Interviewer: The target is a phosphotyrosine protein phosphatase I domain-containing protein from Cohaesibacter.

Target sequence: MTREATMLQTNILFVDETNNGRSILAEAYFNNGLMTEARAFSAGFSPTLELDPHVFDVLREEGIAPDDFCPKPIDVFLQAYSPRIDLIVGFKPMINAYKLPMFPHLPPVTHLTIEPAQDRIEQNGRRRAFRACFADVKMAVDRAMATGKLPNNQAA

Starting binder sequence: MSEEEKKKERKEYTKKFLKALEELEKKMTLEELEEFFEIHFPDFRRFFRYLIKNGAFFPFFRRRR

Designer: All structures and binding effects here are computed predictions, not experimental measurements.

Interviewer: Does R46M with Y50F, in the binder's third helix, weaken the interaction?

Designer: No, the predicted interaction is essentially unaffected. R46 lies against target F56, D68, F69 and C70, whereas methionine only grazes F69 and C70. Removing Y50's hydroxyl costs a hydrogen bond to target E27, though the ring stays against target F41 and K72. New contacts from binder F57 and F58 may compensate. The parent sequence stays.

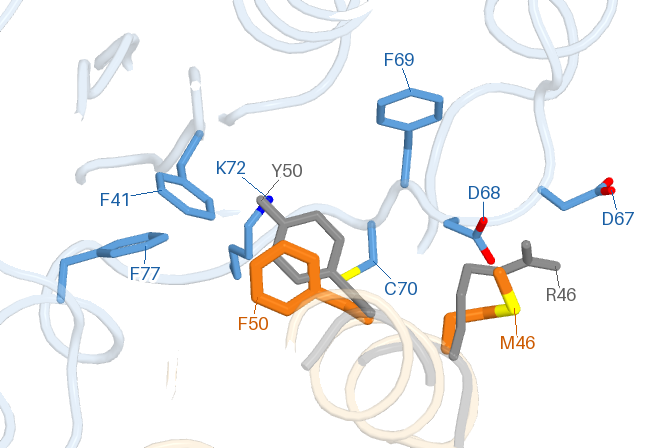
Y50F and R46M near target F41, D68, C70 and K72, with old side chains gray, new ones orange and target residues blue. Only one of the repeated predictions is pictured each time, with dashes for its possible hydrogen bonds; the discussion ignores those that don't recur across predictions.

Interviewer: Is the variant with K7R and K19E, in the first helix, predicted to bind weaker than the parent sequence, or stronger?

Designer: Stronger, the prediction says. Neither position touches the target steadily before or after, and the scattered changes elsewhere don't explain the gain. Both mutations enter the parent sequence.

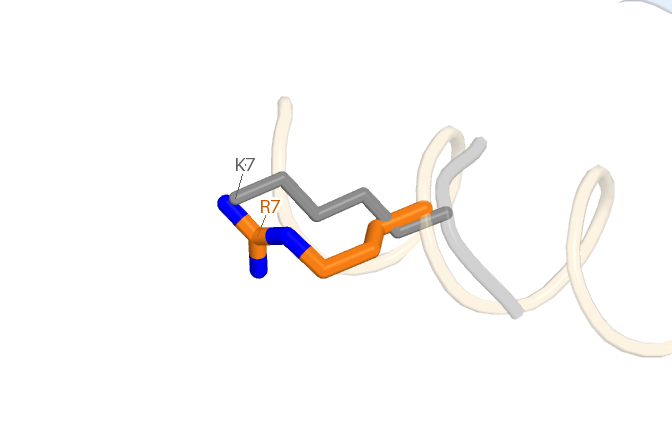
K7R, with no target residue close enough to be drawn.

Interviewer: Is binding diminished in the variant with D43Y and R46A?

Designer: Yes, predicted binding is greatly diminished, and the binder has no reliable placement. Loop residue D43 had no steady target contact, while alanine removes the long R46 side chain that reached target F56 and D68 through C70. That loss may matter, but so may the new tyrosine.

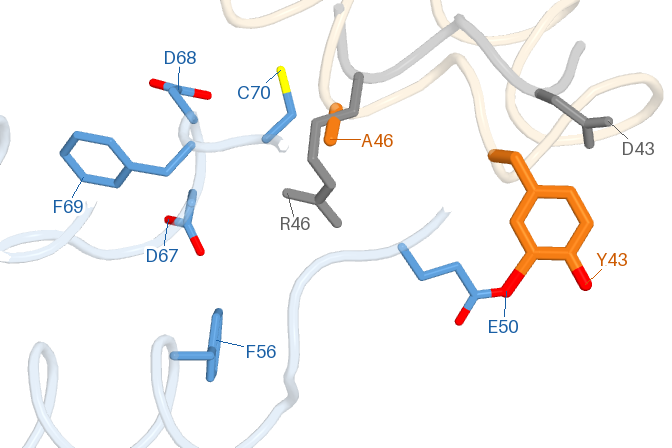
R46A and D43Y near target F56, D68, F69 and C70.

Interviewer: Tell me if N54Q with A56F, in the loop after the third helix, compromises binding.

Designer: Yes, modelled binding is severely compromised. Q54 keeps asparagine's hydrogen bond to target R39. The new phenylalanine reaches target F41, V76, F77, S82 and P83, which alanine did not, but binder F57 loses target R39 and F41. The rings may compete, though I can't blame either mutation alone.

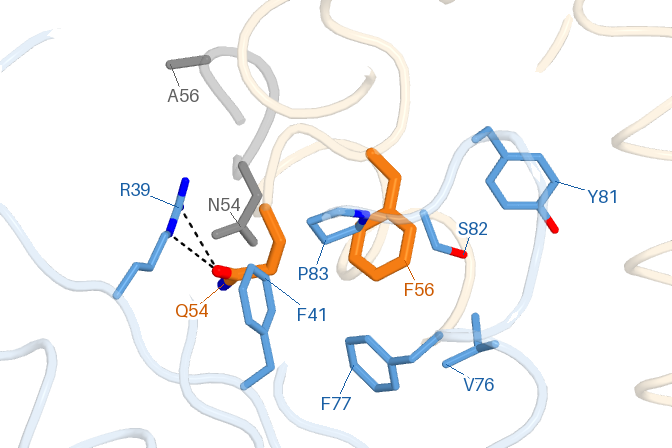
A56F and N54Q near target R39, F41, F77 and P83, with the old binder laid onto the new pose.

Interviewer: Can you tell me whether A56F paired with R10Y damages the interface?

Designer: No, predicted binding holds about level, so the parent sequence stays. The phenylalanine covers much the same hydrophobic patch. In the first helix, Y10 trades arginine's hydrogen bonds with target S46 for one to the target P71 backbone. The binder shifts, its R7 takes over S46, and its E9 and Y13 leave target L49.

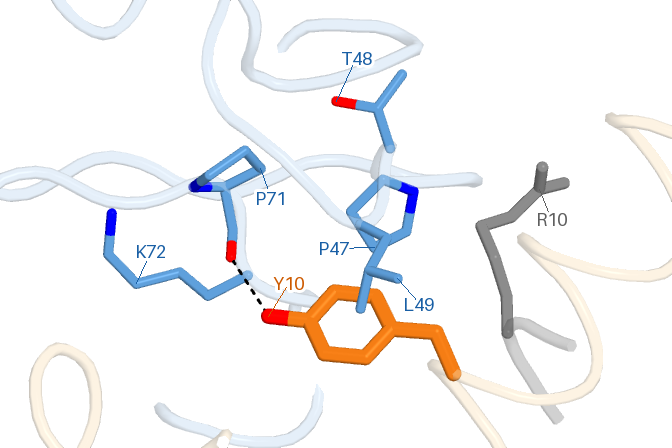
R10Y near target P47, T48, L49 and P71, with the old binder laid onto the new pose.

Interviewer: Does E9F with F47W weaken the interaction?

Designer: Yes, the predicted interaction weakens sharply, and the binder's position becomes uncertain. E9, in the first helix, rested against target L49, and F47, in the third, against target C70 and V76. Tryptophan may be too bulky there, but this pair can't establish that.

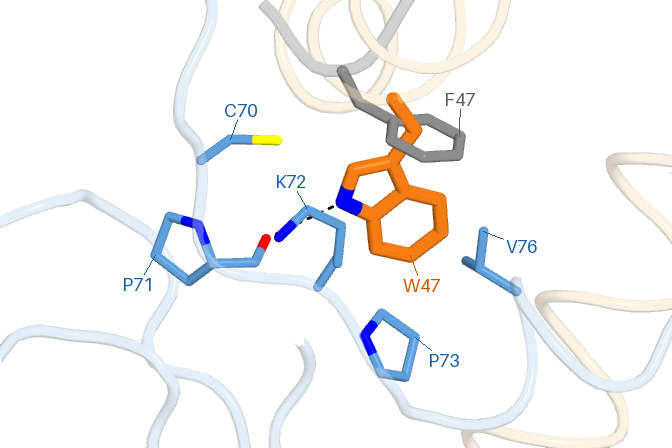
F47W near target C70, K72, P73 and V76.

Interviewer: Would the variant with Y13L and L18S be expected to bind weaker or stronger?

Designer: Much weaker, by the prediction, with no dependable arrangement on the target. Y13 lay against target T48 and L49, and L18 against target D75. Both mutations shrink first-helix side chains, and serine is also polar and less favorable in a helix. Lost packing or a less stable helix could be responsible.

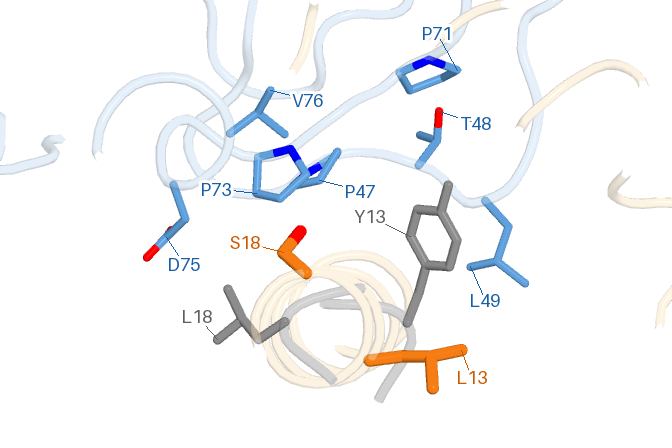
Y13L and L18S near target T48, L49 and D75, with the variant laid onto the earlier design's pose.

Interviewer: Is binding diminished with R10Y alone?

Designer: Yes, computed binding is diminished. Again Y10 bonds to the target P71 backbone and binder R7 takes over target S46, while the shift pulls binder E9 and Y13 off target L49. The exchange apparently costs more than it returns. Since this mutation broke even alongside A56F, that phenylalanine seems to have helped in that pairing.

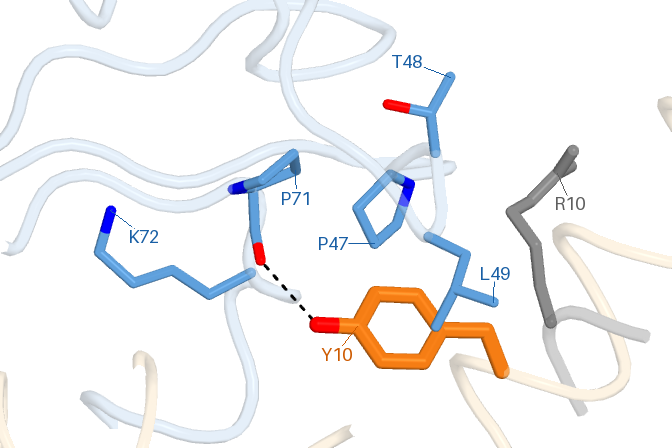
R10Y near target P47, T48, L49 and P71, with the old binder laid onto the new pose.

Interviewer: Tell me if E9F with F47M compromises binding.

Designer: It doesn't; predicted binding strengthens, and both mutations join the parent sequence. F9 has no steady target contact. M47 keeps target C70 and exchanges V76 for K72 and P73. The binder shifts, bringing its T14 onto target P73 and its L18 onto target V76, while its R10 loses the bonds to target S46. The F47W variant also carried E9F, so flexible methionine seems to fit far better than tryptophan, though either mutation could supply the gain over the parent sequence.

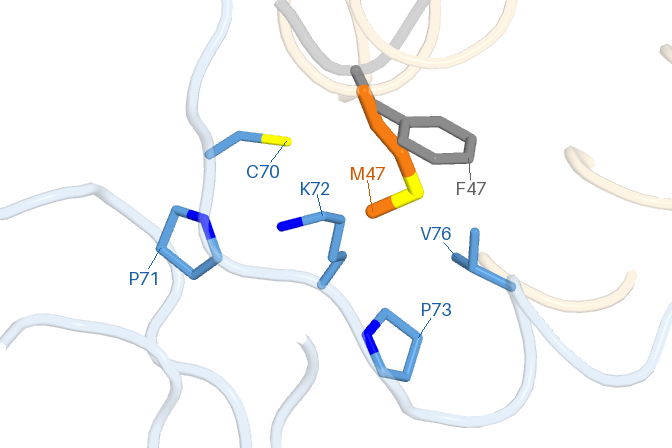
F47M near target C70, K72, P73 and V76.

Interviewer: Can you tell me whether L18M with A56L damages the interface?

Designer: Yes, binding is predicted to suffer badly, with no trustworthy placement. By now L18 sits against target D75, V76 and Q79, and A56 against target F41 and P83. Losing leucine's branched shape at 18 or adding bulk at 56 could spoil the fit; the two can't be separated.

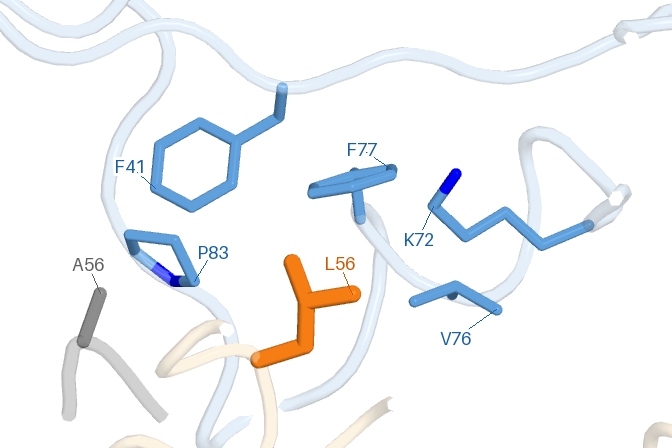
A56L near target F41, V76, F77 and P83, with the variant laid onto the earlier design's pose.

Interviewer: Does F57I weaken the interaction?

Designer: Yes, the modelled interaction weakens greatly. This loop phenylalanine spans target F41, V76, F77, Y81, S82 and P83, whereas isoleucine reaches only Y81. Binder F58 loses Y81 as well. Hydrophobicity alone seems insufficient: this largely aromatic patch appears to need the broad, flat ring.

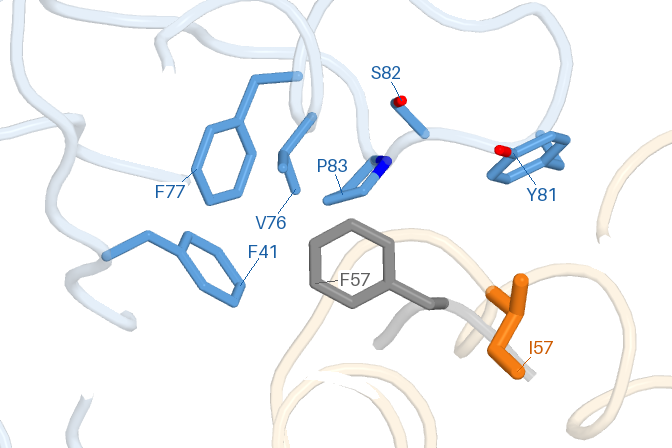
F57I near target F41, V76, F77, Y81 and P83.

Interviewer: Is an R10Y variant of the current parent sequence predicted to bind weaker or stronger?

Designer: Stronger, as modelled, and the mutation is carried forward. Here R10 touches only target L49. Tyrosine keeps that, adds target P47 and T48, and hydrogen-bonds to the target P71 backbone, while binder R7 engages target S46. Earlier, this mutation displaced a well-connected arginine and shifted the binder. Now there is little to give up, which may explain the reversal.

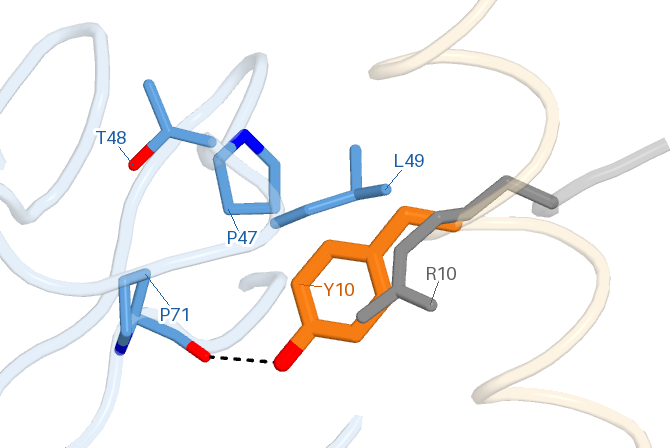
R10Y near target P47, T48, L49 and P71.

Interviewer: Is binding diminished in the variant with M47L and N54Q?

Designer: No, predicted binding is about the same. Leucine keeps methionine's contacts with target C70 and K72 and adds V76. Q54 forms hydrogen bonds with target R39, which N54 now merely touches, and reaches target F41. The extra contacts bring no clear benefit, so neither mutation is kept.

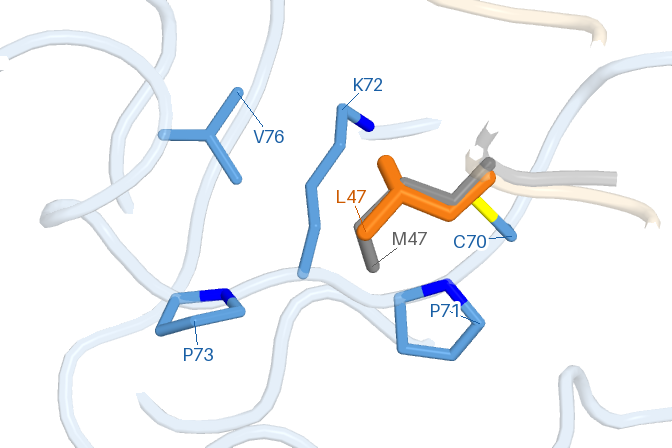
M47L near target C70, K72 and V76.

Interviewer: Tell me if R49N with F57Y compromises binding.

Designer: Yes, computed binding is compromised. R49, in the third helix, only brushed target D68, and asparagine makes no steady contact. Y57 keeps target F41 and P83 but loses V76, F77, Y81 and S82. I suspect the polar hydroxyl sits poorly in that patch, though R49N may contribute.

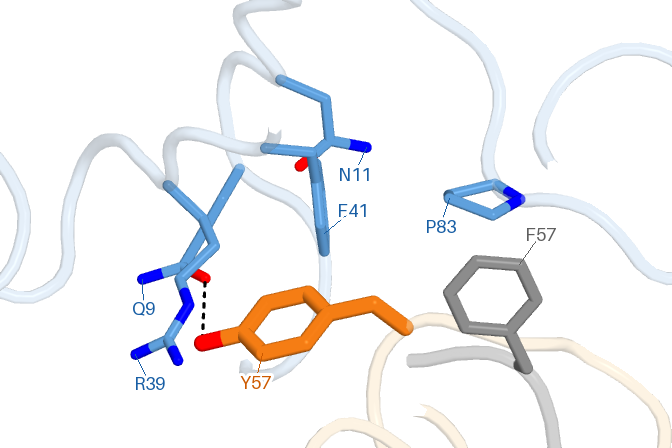
F57Y near target R39, F41 and P83, with the old binder laid onto the new pose.

Interviewer: Can you tell me whether Y10F with T14I damages the interface?

Designer: Yes, binding is expected to suffer heavily. Without its hydroxyl, residue 10 loses the bond to the target P71 backbone and touches only target L49. Binder R7 also leaves target P47 and T48. The hydroxyl may anchor this end of the helix, but T14I could be harmful too, although isoleucine still meets target P73 as threonine did.

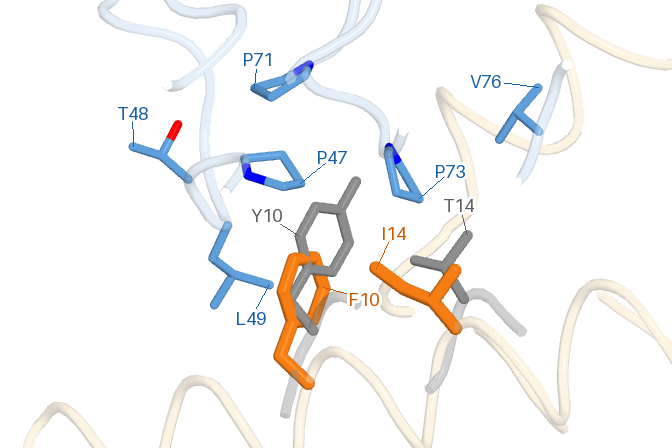
Y10F and T14I near target P47, L49, P71 and P73.

Interviewer: Does K11R with T14I weaken the interaction?

Designer: Yes, the predicted interaction is far weaker. Residue 11 leaves target P73 for a salt bridge with target D75. I14 stays against P73, but binder Y10 loses its bond to target P71. Both T14I variants lack that bond, so the larger side chain may disturb the helix's seating, though it is never changed alone.

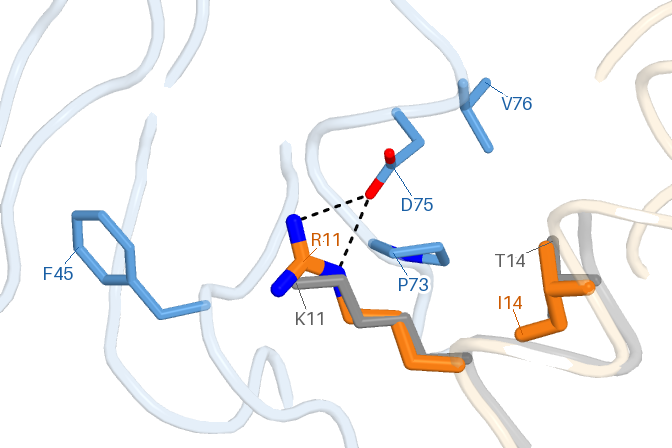
K11R and T14I near target P73, D75 and V76.

Interviewer: Which design comes out best?

Designer: The one carrying K7R, E9F, R10Y, K19E and F47M. It is predicted to bind far better than the start, with a confidently modelled interface.

Final binder sequence: MSEEEKRKFYKEYTKKFLEALEELEKKMTLEELEEFFEIHFPDFRRMFRYLIKNGAFFPFFRRRR

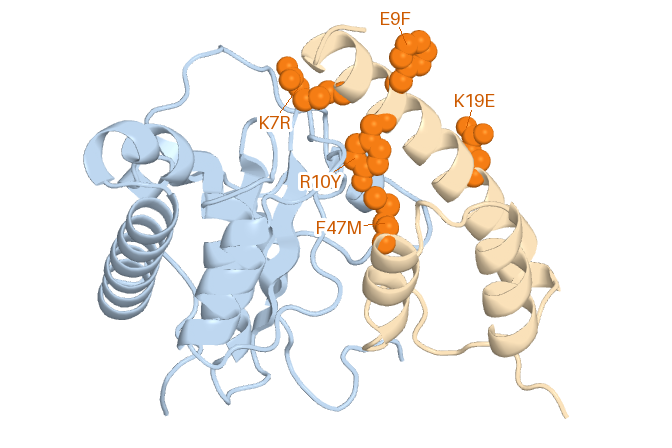
The whole final complex, with the target pale blue, the binder pale orange and side chains that differ from the start as orange spheres.

Interviewer: What does this target want from a binder?

Designer: Most clearly, the predictions favor phenylalanine at binder 57, covering the target patch around F41, V76, F77 and Y81. Along the first helix, they favor R7 at target S46, a small threonine at 14 against target P73, and L18 against target D75 and V76. Tyrosine at 10, bonded to the target P71 backbone, is favored once E9F and F47M are present.

In the third helix, they favor a medium-sized hydrophobic residue at 47, methionine or leucine, against target C70 and K72, and possibly a long side chain at 46. Binder Y50's hydrogen bond to target E27 appears dispensable.

They argue against isoleucine at 57 and tryptophan at 47 and, less certainly because the mutations come in pairs, tyrosine at 57, isoleucine at 14 and replacing L18. Bulk at 56 depends on what accompanies it. Throughout, added contacts alone don't ensure better predicted binding, so check what each mutation displaces.